# Exploring side chains at a minibinder–toxin interface

Target, a toxin from candidate-phyla bacteria: MAFSIKFNEEKNQLLKATRRVSFEDVLEALKKKNLLADIAHPSQKHPRQQLYVVRIKDYAYAVPYITDTKKQEIFLKTIYPSRILTKIYLKGGNNEKNK

Starting binder, 88 residues: MARRARRRLRRIIRRVPNPRLRRRLLRRLRRLSDLHVLIAYDVFVGRLAGDEFFDDEDGEWEFNYFFGGDEELSEEEFQEFKRVVRAQ

Co-folded model of the target and the binder:
């Protein structure tokens, strides 16, 4: 049984207005295998709070999320762009096309 | 890259006035992996410091995510940290 993905629509509208990104963009990235990493919580006491790193339009975004295994739900909390994650996951490997 | 990010975060945290908070944040910083340090640096030094539209709810959640450990950090503690970051 697959986990359903949920999010707060008011937050989604705020993200669209302020960051030009949406939870729908995250869903599309997950469907298109643009998941770059799934980063564990720094504390072992919060194993259900993790961070997706996704590629959207050739840039990396961090997506904090919480898993509820009883409801089989993943709740996406927010989305923020990351220059550092872009360097690590999209530009930090071998750059075959130089200038 | 992570070494410089950790050093920068440490310098910021050393300026936190509340000694109990400062000590707690330094302890948590020592335990973060290099990857977590880089993400925390991006969130707090890159975005919180310069983004006027930074959502405090997101910031408080991220603050707790990286530095909360066994006990949650309060909104007041987040605001103190935020003031220090923005004074840089």
């Amino acid at each position: 049984m697959a986990f359903s993905i949920k999010f707060n629509e008011e937050k989604n509208q705020l993200l669209k207005a302020t960051r030009r990104v949406s939870f729908e963009d995250v869903l599309e990235a997950l469907k298109k295998k643009n998941l770059l990493a799934d980063i564990a919580h720094p504390s072992q006491k919060h194993p259900r709070q993790q961070l997706y790193v996704v590629r959207i339009k050739d840039y990396a975004y961090a997506v904090p999320y919480i898993t509820d295994t009883k409801k089989q739900e993943i709740f996406l909390k927010t989305i923020y762009p990351s220059r550092i994650l872009t360097k690590i996951y999209l530009k930090g490997g071998n750059n075959e096309k130089n200038k | 890259m992570a070494r410089r990010a950790r050093r920068r975060l440490r310098r910021i945290i050393r300026r936190v006035p509340n000694p109990r908070l400062r000590r707690r944040l330094l302890r948590r910083l020592r335990r973060l992996s290099d990857l977590h340090v880089l993400i925390a640096y991006d969130v707090f030094v890159g975005r919180l410091a310069g983004d006027e539209f930074f959502d405090d709810e997101d910031g408080e959640w991220e603050f707790n995510y990286f530095f909360g450990g066994d006990e949650e950090l309060s909104e007041e503690e987040f605001q103190e940290f935020k003031r220090v970051v923005r004074a840089q």

The target site combined nonpolar residues (I39, P42, L51, P64, Y80, I84, L85) with basic ones (K11, R19, K45). The binder met it mainly through its third and fourth helices. All structures and binding changes here came from computation, with nothing measured in the lab. Each step made substitutions in the running best binder.

## Step 1: E62R

Binder E62, in helix 4, lay against the target's Y80. With arginine there, the design underperformed in silico and was dropped. The new complex could not be modelled with confidence, so its contacts are unknown. A positive charge may sit poorly near this basic site.

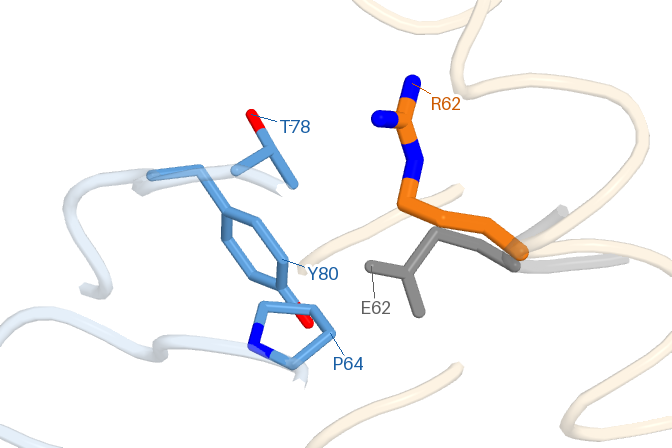
E62R near target P64, T78 and Y80, with the old side chain gray, the new one orange and target residues blue. Only one of the repeated predictions is pictured each time, with dashes for its possible hydrogen bonds; the text counts only contacts that most of the models share.

## Step 2: F66W

Binder F66, in helix 4, only grazed the target's P42. Tryptophan was predicted to be harmless, but was not kept. The larger ring settled against P42, while small gains and losses around target I39 may have evened out.

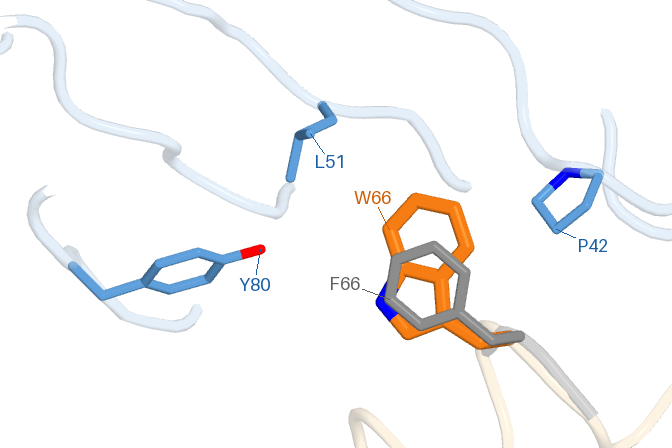
F66W with target P42, L51 and Y80.

## Step 3: Y65F

Binder Y65, in helix 4, rested on the target's H41 and P42. Phenylalanine was predicted to boost binding, and this design became the running best. The ring kept both partners and added target Q49, Q50 and L51. Losing the hydroxyl probably let it nestle closer without burying a polar group.

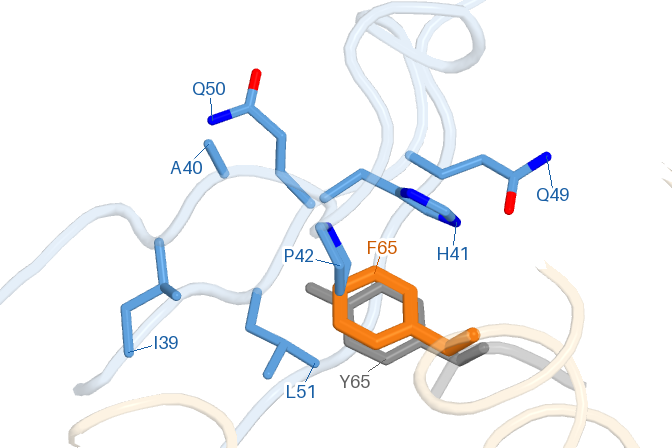
Y65F among target H41, P42, Q49, Q50 and L51.

## Step 4: H36L

In helix 3, binder H36 touched the target's P42 and hydrogen-bonded to the backbone of target A40. The substitution was computed to be unfavorable, so histidine stayed. Leucine contacted target I39 and P42, but its side chain cannot form hydrogen bonds, which likely explains the loss.

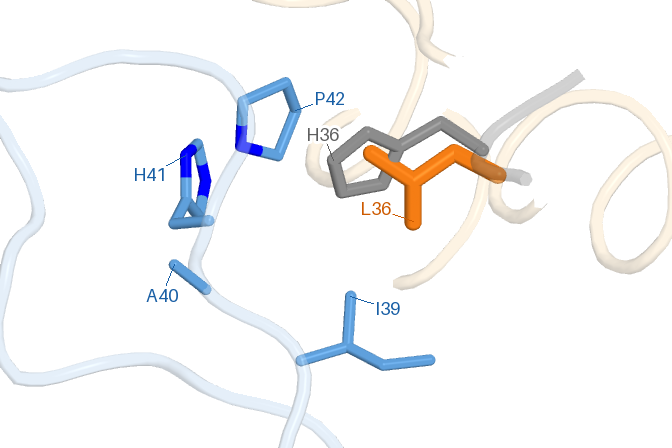
H36L beside target I39, A40, H41 and P42.

## Step 5: D42E

Binder D42, in helix 3, hydrogen-bonded to the target's S82. The glutamate version outperformed the running best in silico and replaced it. E42 retained that bond, leaned on target I84 and added hydrogen bonds to the backbone of target R83 and I84. Its extra methylene apparently brought the carboxylate within reach of this helix's first turn, where exposed backbone NH groups welcome negative charge.

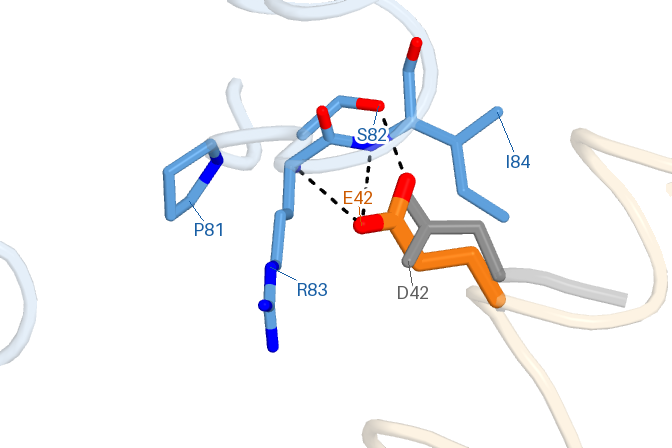
D42E with target S82, R83 and I84.

## Step 6: L35R

Binder L35, in helix 3, packed against the target's I39. Arginine was predicted to be severely damaging and was discarded. It still touched I39 and even hydrogen-bonded to target Y89, but that presumably could not repay the cost of placing a charge on a nonpolar patch.

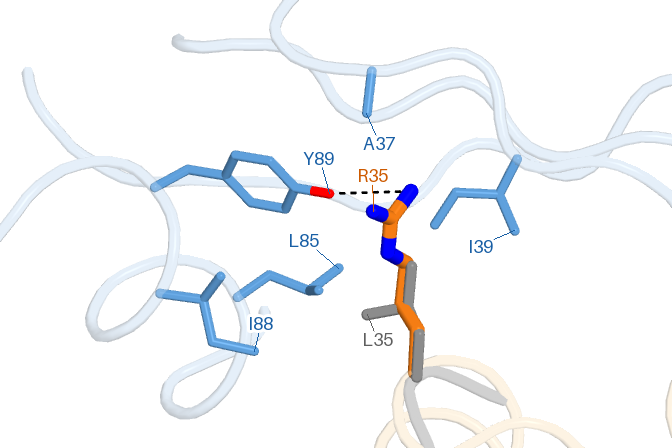
L35R near target I39, L85, I88 and Y89.

## Step 7: F54L

F54, in a binder loop, had no consistent contact with the target. Leucine made no clear difference in silico and was not retained. It only brushed target R19, suggesting that little depended on this side chain.

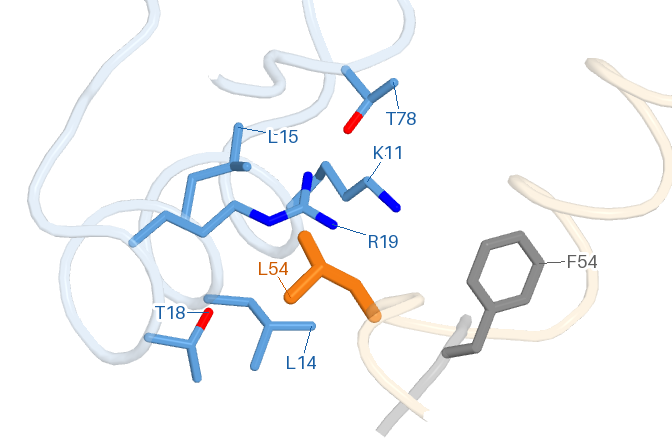
F54L near target L14, T18 and R19, with the old binder overlaid on the new pose.

## Step 8: R3E

Binder R3, in helix 1, made no lasting target contact. The charge reversal was predicted to be tolerated, and the running best stood. Glutamate did not engage the target either.

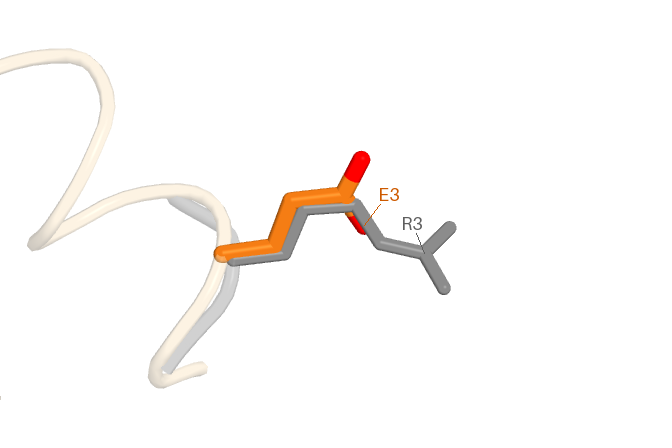
R3E, with no target residue close enough to draw.

## Step 9: F65L

Binder F65 lay against target H41, P42, Q49, Q50 and L51. Leucine was predicted to diminish binding sharply, so F65 remained. L65 touched H41 and Q49 and made a backbone hydrogen bond to H41, but lost the other partners. A branched side chain probably could not cover the same surface as a flat ring.

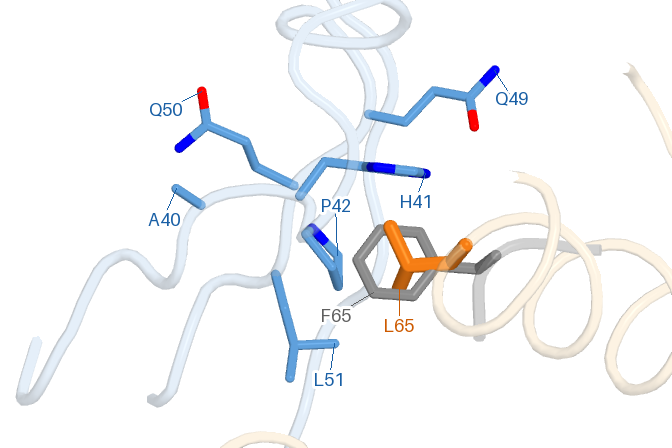
F65L among target H41, P42, Q49, Q50 and L51.

## Step 10: F65N

Here asparagine replaced the same binder ring, which spanned target H41, P42 and Q49 through L51. The substitution was predicted to be harmful and was dropped. N65 touched target H41, hydrogen-bonded to Q49 and paired backbones with S43, but gave up P42, Q50 and L51. Those polar bonds may explain why it fared less badly than leucine, though neither matched the ring.

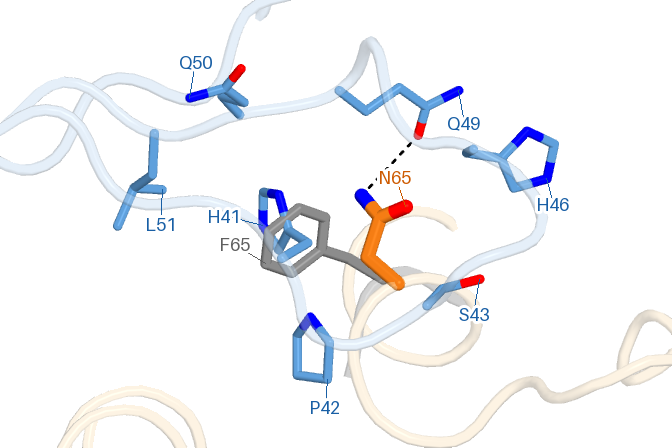
F65N with target H41, S43, Q49 and L51.

## Step 11: E62W

Binder E62 still rested on the target's Y80. Tryptophan was predicted to be advantageous and joined the running best. W62 spanned target L51, P64 and Y80, and binder E42 gained a hydrogen bond to Y80, although a few packing contacts elsewhere faded. This nonpolar patch seems to suit a broad ring better than either glutamate or arginine.

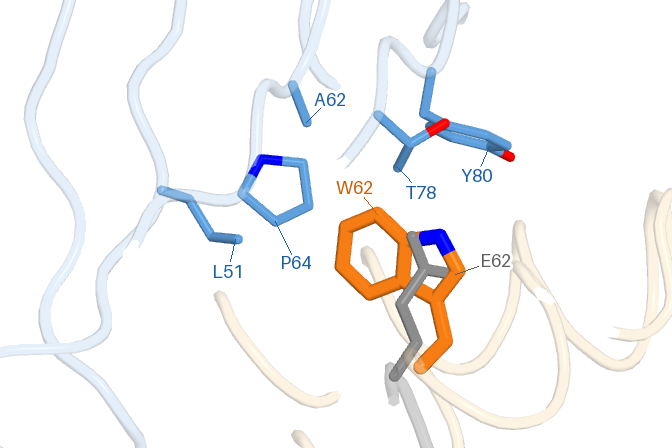
E62W with target L51, P64 and Y80.

## Step 12: R3E

Binder R3, still without a stable target partner, was again changed to glutamate. The result was neutral in silico and was not kept. E3 also stayed clear of the interface, which probably made its charge unimportant.

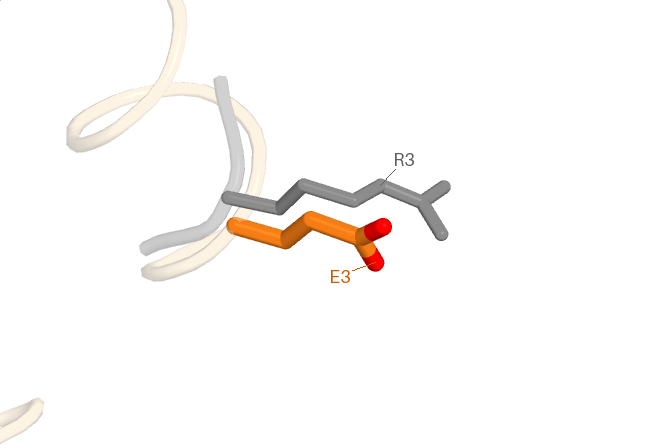
R3E, with no target residue near enough to show.

## Step 13: R47G

Binder R47, in helix 3, leaned on the target's Y80. Removing its side chain was predicted to be harmless, though arginine was retained. Glycine scarcely reached Y80, and binder E42 and W62 loosened their hold on it, while target R19 swapped its salt bridge from binder D58 to D51. New contacts may have offset the losses.

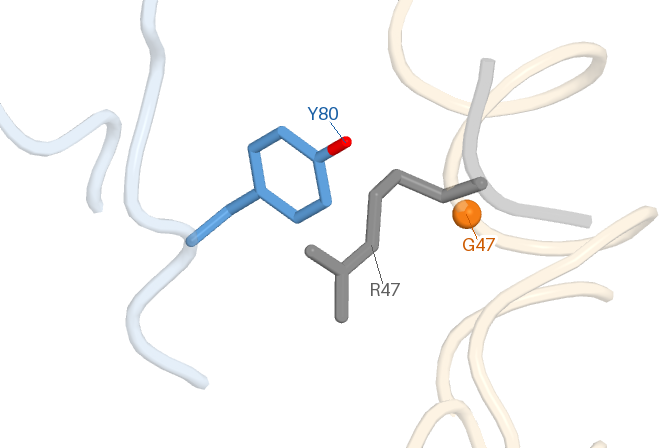
R47G beside target Y80.

## Step 14: L38I, E42Q and D55E

In helix 3, binder L38 skimmed target I84 and I88, while E42 hydrogen-bonded to target Y80, S82 and the backbone of R83 and I84. Binder loop residue D55 formed a salt bridge with target K11. Together, the substitutions were computed to be strongly unfavorable, and all were discarded.

I38 packed more firmly, but Q42 lost the bonds to the R83 and I84 backbone, and E55 lost the salt bridge. Either loss could have mattered, and no single substitution can be blamed.

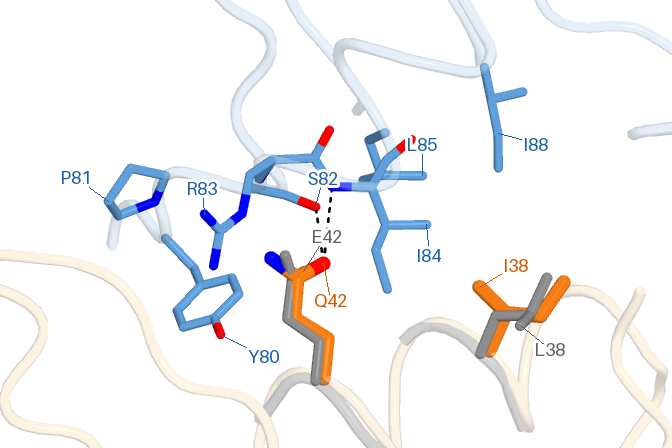
E42Q and L38I near target Y80, S82, R83, I84 and I88.

## Step 15: F54L, D58E and W61L

Binder loop residue F54 now touched target Y80. In helix 4, D58 formed salt bridges with target K11 and R19 and a hydrogen bond with T78, while W61 lay on target P64 and K77. The combination outperformed the running best in silico, and all three substitutions were carried forward.

Each new residue kept its predecessor's partners. Binder F53 gained contacts with target R19 and Y80, while binder D55 lost its salt bridge and F65 left target L51. These shifts do not clearly explain the gain. F54L had been neutral in an earlier design, and the other two were never tried alone.

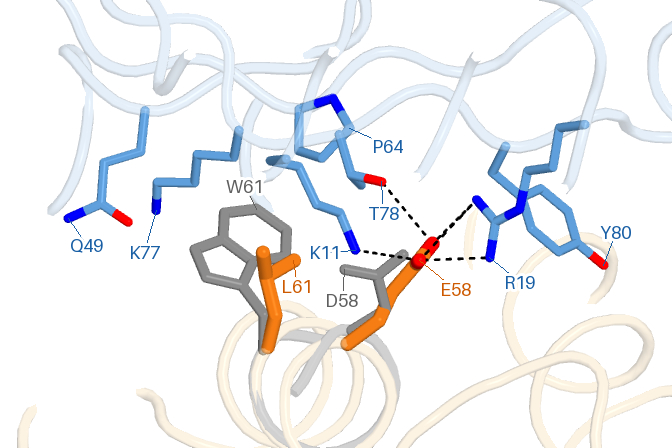
D58E and W61L with target K11, R19, P64, K77 and T78.

## Step 16: E42T

Binder E42 held target Y80, S82 and the backbone of R83 and I84 through hydrogen bonds. Threonine was predicted to be highly damaging, leaving the running best unchanged. T42 kept only S82 as a partner, and binder R47 and F53 slipped off Y80. Short and uncharged, threonine likely lacked both the reach and the attraction needed at the start of the target helix.

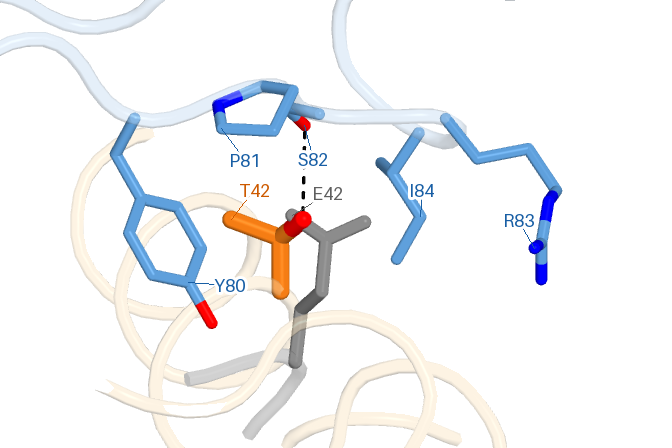
E42T beside target Y80, S82, R83 and I84.

## The resulting design

The best design came from step 15 and carried D42E, F54L, D58E, W61L, E62W and Y65F. It far outperformed the starting binder in silico, with a confidently modelled interface.

Final sequence: MARRARRRLRRIIRRVPNPRLRRRLLRRLRRLSDLHVLIAYEVFVGRLAGDEFLDDEEGELWFNFFFGGDEELSEEEFQEFKRVVRAQ

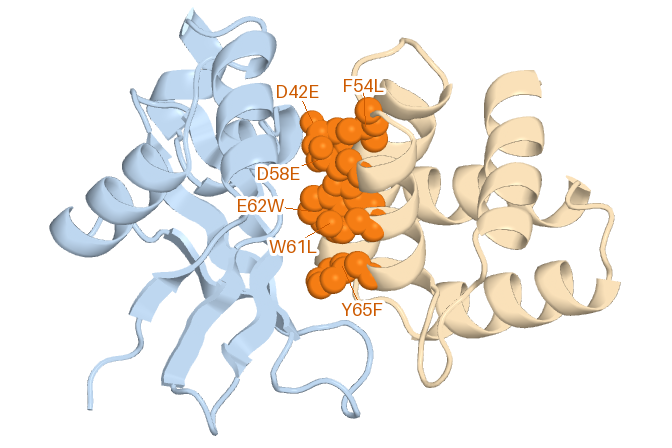
The final complex, with the target pale blue, the binder pale orange and side chains that differ from the start as orange spheres.

## What this target wants from a binder

The predictions favor glutamate at binder position 42, long enough to reach the backbone of target R83 and I84. They also favor aromatic rings on helix 4: tryptophan at 62, over target L51, P64 and Y80, and phenylalanine at 65, against target H41 and P42. In helix 3, they favor nonpolar leucine at 35, facing target I39, and histidine at 36, bonding to the backbone of target A40.

Acidic binder residues at 58 and 70 paired with target K11, R19 and K45 in the models, though the need for those charges was not tested. Binder positions 3, 47, 54 and 66 tolerated the substitutions tried, and leucine sufficed at 61 within a combination.

The predictions argue against arginine at 35 or, with less structural certainty, at 62. They also disfavor leucine at 36, a short side chain at 42, and trading away the ring at 65.